# Fitting an antibody to a Bradyrhizobium hydrolase

The target, a dienelactone hydrolase family protein: AAGFRGALVIYPGCGVKALLQQTIVTTTPIAIFHGSSDEEVSAVKCQDVAGRSRAAGTPIDLTLYPGATHDFDDPGARRQAVSANQAAFADVRPKALATVERWKK

The starting antibody Fv: VH: EVQLQESGTELVKPGASVKISCKASGYTFTNYLSHWVKQRPEQGLEWIGYIYPKYGIIKYNEKFKVKATLTADQSSSTAYMQLNSLTSEDSAVYFCKRDDLSPDAMDYWGQGTTLTVSS VL: DIELTQSPSSLSASLGGKVTITCKASQDIISFLGWYQHKPGKGPRLLIHYTDRLQPGIPSRFRGSGSGRDYSFSISNLEGGDIATYYCLQTMFPYTFGGGTKLEIK

Backbone model:
Amino acid sequence: AAGFRGALVIYPGCGVKALLQQTIVTTTPIAIFHGSSDEEVSAVKCQDVAGRSRAAGTPIDLTLYPGATHDFDDPGARRQAVSANQAAFADVRPKALATVERWKK
Amino acid sequence: EVQLQESGTELVKPGASVKISCKASGYTFTNYLSHWVKQRPEQGLEWIGYIYPKYGIIKYNEKFKVKATLTADQSSSTAYMQLNSLTSEDSAVYFCKRDDLSPDAMDYWGQGTTLTVSS
Amino acid sequence: DIELTQSPSSLSASLGGKVTITCKASQDIISFLGWYQHKPGKGPRLLIHYTDRLQPGIPSRFRGSGSGRDYSFSISNLEGGDIATYYCLQTMFPYTFGGGTKLEIK
């Protein structure tokens, strides 16, 4: 709709039961941020969805954070004890903000 | 280590065809789009097209749709580009390139194949 | 197809200086633009992806910015190793390169 310029998604489900299992065909930009060590939702399946969607012509971008797990942006001590999550959390915030700001223009 | 090894320099006559290869190693070839790019000193870089071997998806720049045919052999992890009906305008360096599906992935290019079309 | 108008076509600058290259798209490309360095005898090298994201190992003196149709690329603290031709590439299908900018350093 007129108020949306893109879809920003963090660690989405891309498996058999998820909506993102299918090839995405849209002219709306999609940005995905995902941890490569995500124990709950597969980064490999999200990479496959992104590849198929890009091959279909969809403007889709995927950021994989090496070693980051599920909930890498949870500020709690448990998640932030993983150093890869600290790095991903620090990186995802400014990138997500910059992306949304550019989409508003 | 990710590597893309292209076939060597080709000298061919006008009207002939040539098939350039790009052998991938160090990654799962079928999981990535492989791109082809033409480089000429005065015209710069031109995107030719890509192939996604896992799903058999092939897309072309309209300018190259008749000139080029992209194929892949999954068992040898090799992408191919055939160029038909060669003219002097086809003399160029041709690069293969792995698409990075992640914005932070390293980009990888073949070393380039120099094609010379001369009478 | 989306045209990219890259300016200037050539530049001459001093060591330690700064240069700026622009790339204007014929339509909104929603940040799907990268910057490549190309030196003779080598394959192109991606420096910046998705407008402003530096590739691993690329120093922060390389910068990208822009939105919509208008994009910029700069190199600060120019070094001799920066002598190259630079290209923007838009990745809204079908992909197109800018015309290139040859950088000389005197």

The site spans a helix carrying Asp48, Arg52, Arg54 and Ala55, a strand from Ile60 to Leu64, loop residues Pro29 and Pro59, and helical Lys95 and Arg102. Target residues have no prefix, while H: and L: mark the antibody's heavy and light chains, each numbered sequentially.

All structures and binding effects here are computed, not measured. Each design is compared with the working design, the best so far, and its mutations carry forward only if it improves on it.

## The heavy-chain loops

Problem: Classify the predicted effect of H:Tyr55Lys + H:Ile57Leu on affinity: enhancing, neutral or detrimental?

Solution: Strongly detrimental. In CDR-H2, H:Tyr55 lies against Asp48 and Arg52 and hydrogen-bonds to both, while H:Ile57 touches Ala55. The mutant has no reliable placement. Trading a ring for positive charge near Arg52 may hurt, but neither mutation is isolated.

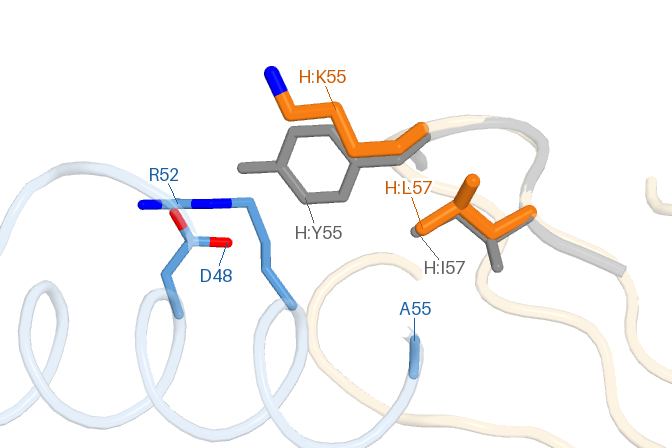
H:Tyr55Lys + H:Ile57Leu near Asp48, Arg52 and Ala55, with old side chains gray, new ones orange and target residues blue. Here and below, any dashes link polar atoms that lie close in one sampled model; only those that persist from model to model count as bonds in the text.

Problem: Is H:Leu33Pro expected to enhance or reduce affinity?

Solution: Expected to reduce it. In CDR-H1, leucine rests on Ala55, whereas proline makes no lasting contact. Despite gains elsewhere, H:Tyr50 loses its hydrogen bonds to the helix backbone, suggesting a shifted fit.

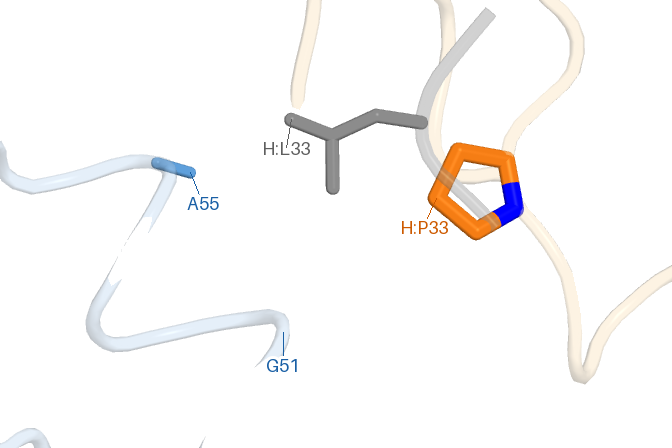
H:Leu33Pro near Gly51 and Ala55.

Problem: Does H:Asp100Ser + H:Leu101Thr make a worse predicted binder?

Solution: Yes, worse. In CDR-H3, serine gives up the aspartate's salt bridge and backbone hydrogen bond to Arg54. Threonine still touches Arg54 but lacks leucine's contact with Gly51. Either loss could matter.

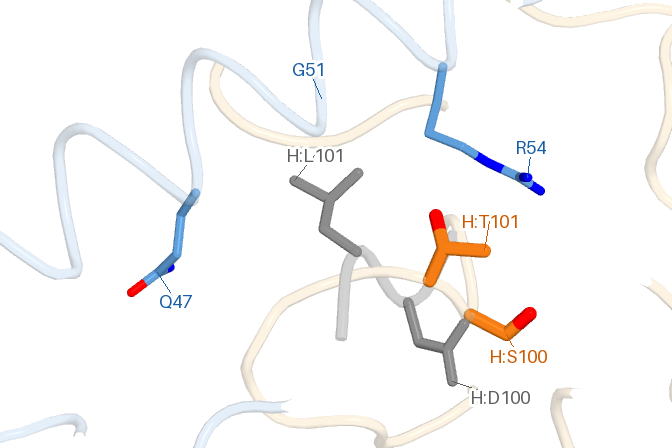
H:Asp100Ser + H:Leu101Thr near Gln47, Gly51 and Arg54.

## CDR-L1 and CDR-H3

Problem: Is the modelled effect of L:Phe32Tyr enhancing, neutral or detrimental?

Solution: Enhancing, so this becomes the working design. The CDR-L1 ring keeps Pro29 and Pro59 but leaves Ile60. Elsewhere, H:Asp104 gains a salt bridge to Lys95, while L:Arg53 loses one to Asp61. The hydroxyl makes no evident bond, so the benefit may be indirect.

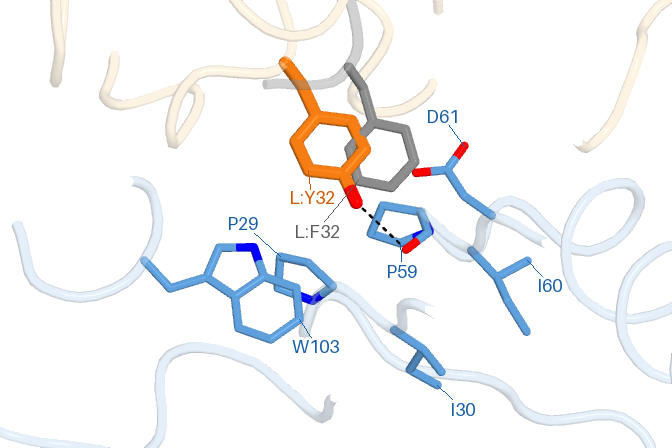
L:Phe32Tyr near the target's Pro29, Pro59, Ile60 and Asp61.

Problem: Should we expect H:Leu101Asn to raise or lower affinity?

Solution: Expect a large drop. Leucine now covers Ala50, Gly51 and Arg54, and its backbone bonds to Arg54 and Leu62. With asparagine, no dependable pose emerges. A polar amide probably suits this largely nonpolar patch poorly.

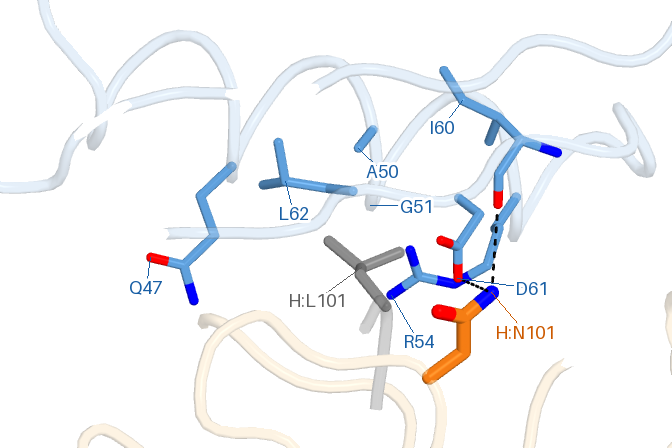
H:Leu101Asn near Ala50, Gly51, Arg54 and Leu62.

Problem: Is predicted binding worse after H:Asp104Gly?

Solution: Yes, far worse. This CDR-H3 aspartate pairs with Lys95, despite sitting near the like-charged Asp91. Glycine holds no stable contact, so it probably costs the salt bridge and may also loosen the loop.

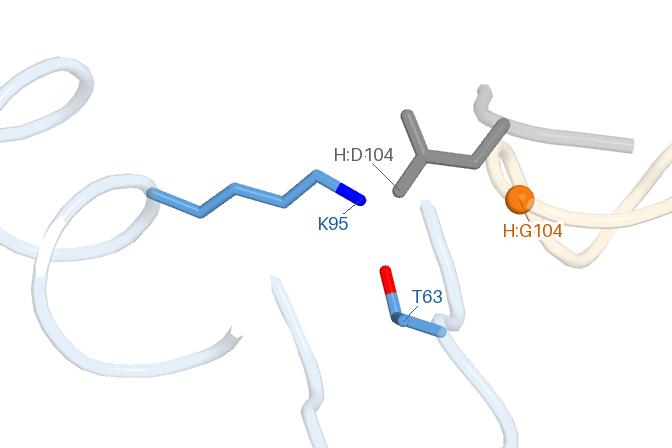
H:Asp104Gly near Thr63 and Lys95.

Problem: Classify L:Ser31Asn by predicted affinity: enhancing, neutral or detrimental?

Solution: Neutral, so serine stays. Serine touches Arg102, while asparagine hydrogen-bonds to its backbone. L:Arg53 also slips off Lys95, which may offset the new bond.

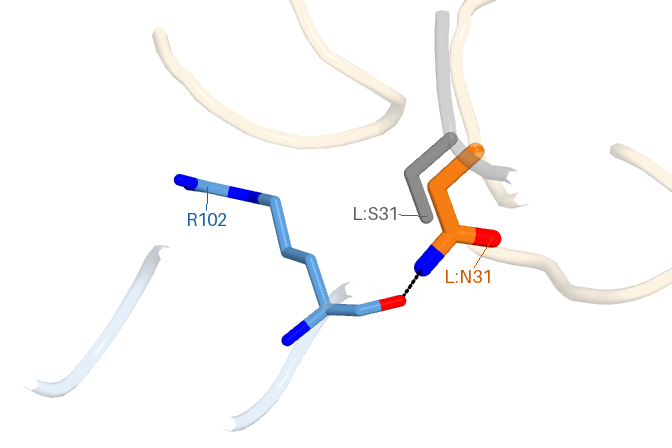
L:Ser31Asn beside Arg102.

## CDR-H2 and its partner loops

Problem: Is H:Tyr55Arg + H:Ser102Asp expected to strengthen or weaken binding?

Solution: Expected to weaken it greatly. Originally, the tyrosine engages Asp48 and Arg52, and the serine's backbone pairs with that of Leu62. The mutant cannot be placed with confidence. Arginine could repel Arg52 and aspartate could repel Asp61, but their effects cannot be separated.

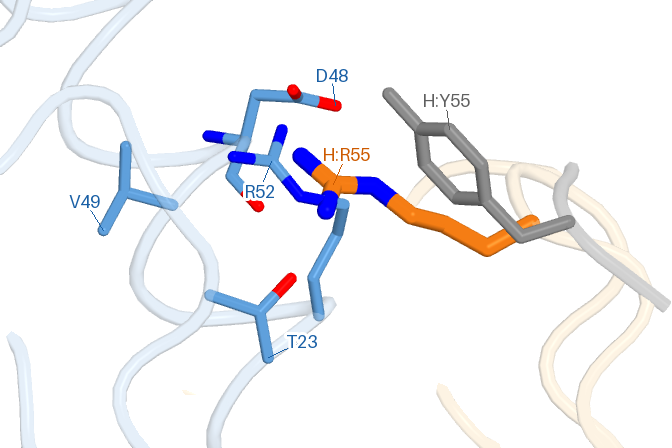
H:Tyr55Arg laid onto the earlier design's pose, near Asp48 and Arg52.

Problem: Does H:Ile57Leu + L:Tyr32Val leave a worse predicted binder?

Solution: Yes, worse. Leucine keeps the Ala55 contact, but valine retains only Pro29 of the two prolines. L:Met92 also leaves Pro59, and L:Tyr50 leaves Asp61. Valine may be too short, though leucine could contribute.

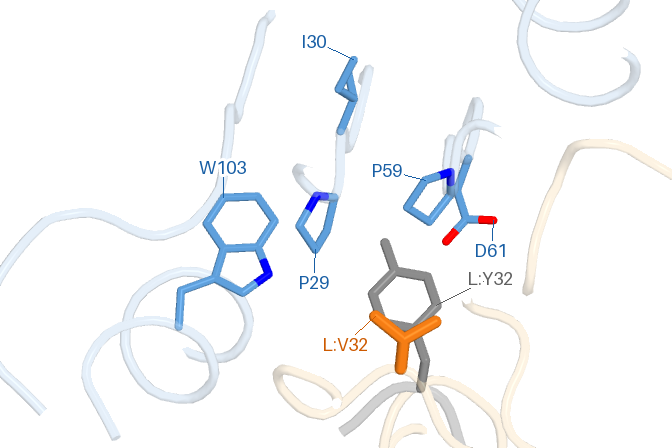
L:Tyr32Val near Pro29, Pro59 and Asp61.

Problem: Is the computed effect of H:Tyr52Phe enhancing, neutral or detrimental?

Solution: Neutral, and tyrosine is retained. Both rings lie across Gly51, Arg52 and Ala55, suggesting that the hydroxyl adds little.

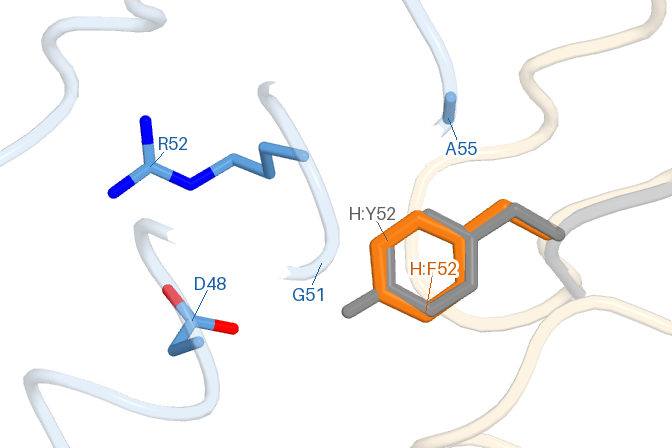
H:Tyr52Phe near Gly51, Arg52 and Ala55.

Problem: Is H:Tyr50Asn + H:Tyr52Arg expected to enhance or reduce affinity?

Solution: Expected to reduce it sharply. Both tyrosines cover Ala55, and H:Tyr50 hydrogen-bonds to the backbone of Arg54 and Ala55. The mutant finds no convincing pose, plausibly because two rings vanish together and a positive charge arrives beside Arg52.

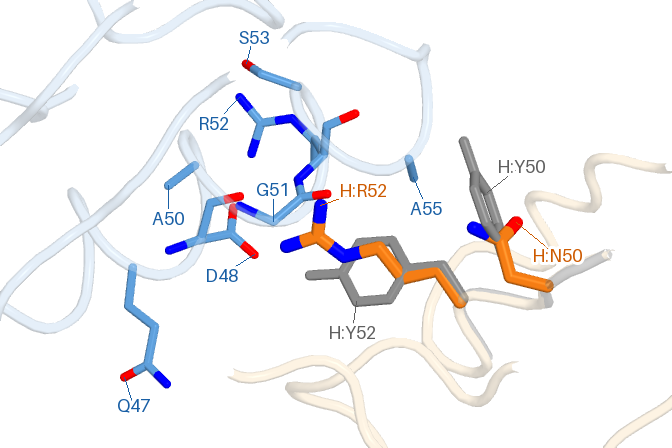
H:Tyr50Asn + H:Tyr52Arg laid onto the earlier design's pose, near Gly51, Arg52 and Ala55.

Problem: Is modelled binding worse with H:Tyr55Lys + H:Asp100Asn?

Solution: Yes, worse. Lysine touches Arg52 but loses Asp48 and tyrosine's hydrogen bonds. H:Asp100 only grazes Arg54 in the working design, and asparagine gains a backbone bond there. That points toward the tyrosine loss, without isolating it.

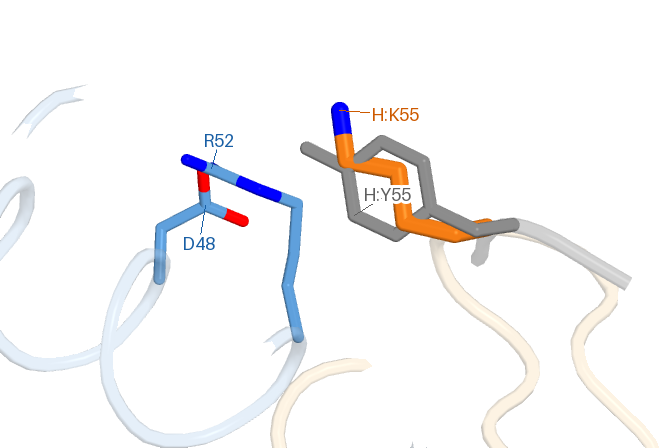
H:Tyr55Lys near Asp48 and Arg52.

## Around the target strand

Problem: Classify the predicted effect of H:Ser102Ala: enhancing, neutral or detrimental?

Solution: Detrimental. The backbone bond to Leu62 fades to a faint touch, and L:Tyr50 loses Asp61. Alanine has the same backbone groups, so serine's polar side chain may help position the loop.

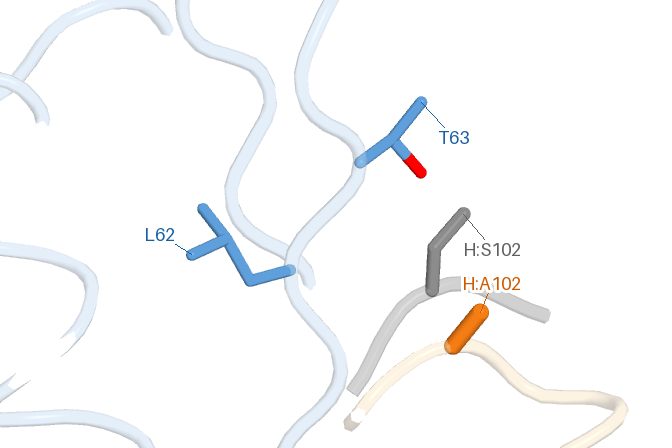
H:Ser102Ala near Leu62 and Thr63.

Problem: Should we expect H:Leu101Ala to raise or lower affinity?

Solution: Expect it to fall. Alanine still touches Arg54 but loses Ala50, Gly51 and leucine's backbone bonds. H:Ser102 also lets go of Leu62. Leucine's bulk apparently seats the loop between helix and strand.

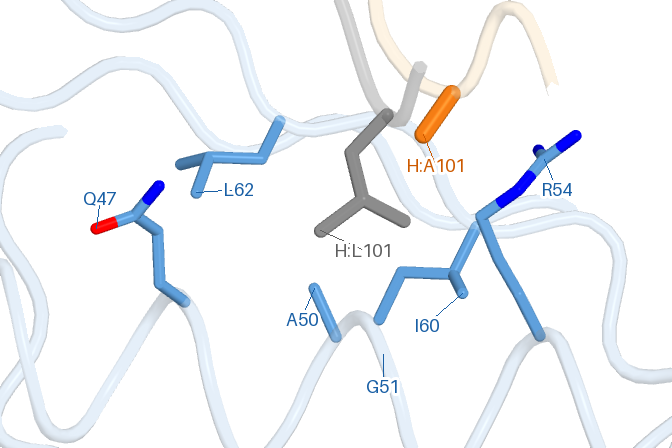
H:Leu101Ala near Ala50, Gly51, Arg54 and Leu62.

Problem: Does H:Ser102Asn + L:Tyr32Arg make a worse predicted binder?

Solution: No, a better one, and both mutations are kept. Asparagine preserves the backbone bond to Leu62 and adds contact with Thr63. Arginine gives up Pro29 but keeps Pro59 and forms a salt bridge with Asp61, despite nearing the positive Arg54. Either mutation, or both, could supply the gain.

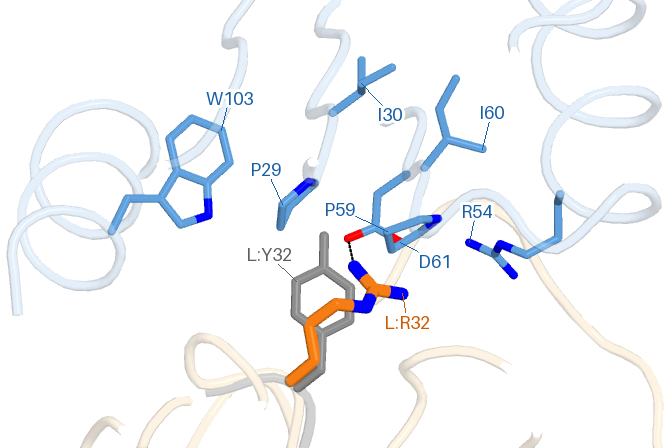
L:Tyr32Arg near Pro29, Arg54, Pro59 and Asp61.

## The whole interface

The best design overall: VH: EVQLQESGTELVKPGASVKISCKASGYTFTNYLSHWVKQRPEQGLEWIGYIYPKYGIIKYNEKFKVKATLTADQSSSTAYMQLNSLTSEDSAVYFCKRDDLNPDAMDYWGQGTTLTVSS VL: DIELTQSPSSLSASLGGKVTITCKASQDIISRLGWYQHKPGKGPRLLIHYTDRLQPGIPSRFRGSGSGRDYSFSISNLEGGDIATYYCLQTMFPYTFGGGTKLEIK

It differs from the start by H:Ser102Asn + L:Phe32Arg, the latter reached through tyrosine. It has a confidently modelled interface and is predicted to bind far better.

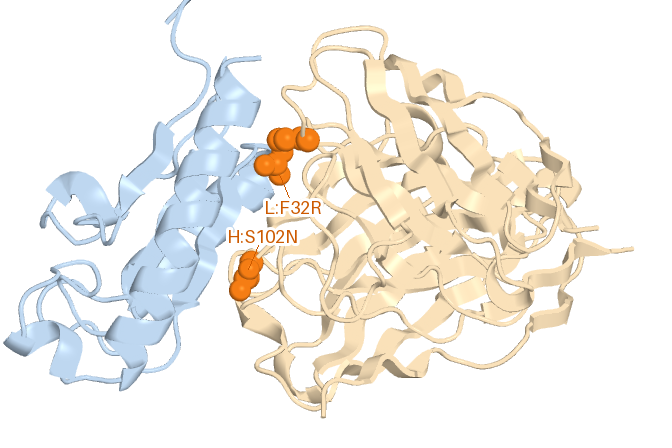
The final complex, with the target pale blue, the binder pale orange and side chains that differ from the start as orange spheres.

Against the target helix, the predictions favor leucine at H:33 and H:101 and rings at H:50, H:52 and H:55, with the hydroxyl dispensable at H:52. Along the strand, they favor serine or asparagine at H:102, its backbone paired with Leu62, and a large residue at L:32 that reaches Pro59. Acidic partners meet the target's positive charges: H:Asp104 pairs with Lys95, H:Asp99 with Arg54 and L:Asp52 with Arg102, though only the first is tested here.

The predictions argue against proline at H:33, small or polar residues at H:101, alanine at H:102 and glycine at H:104. They also discourage replacing CDR-H2 rings with positive side chains near Arg52, although that evidence comes only from paired mutations.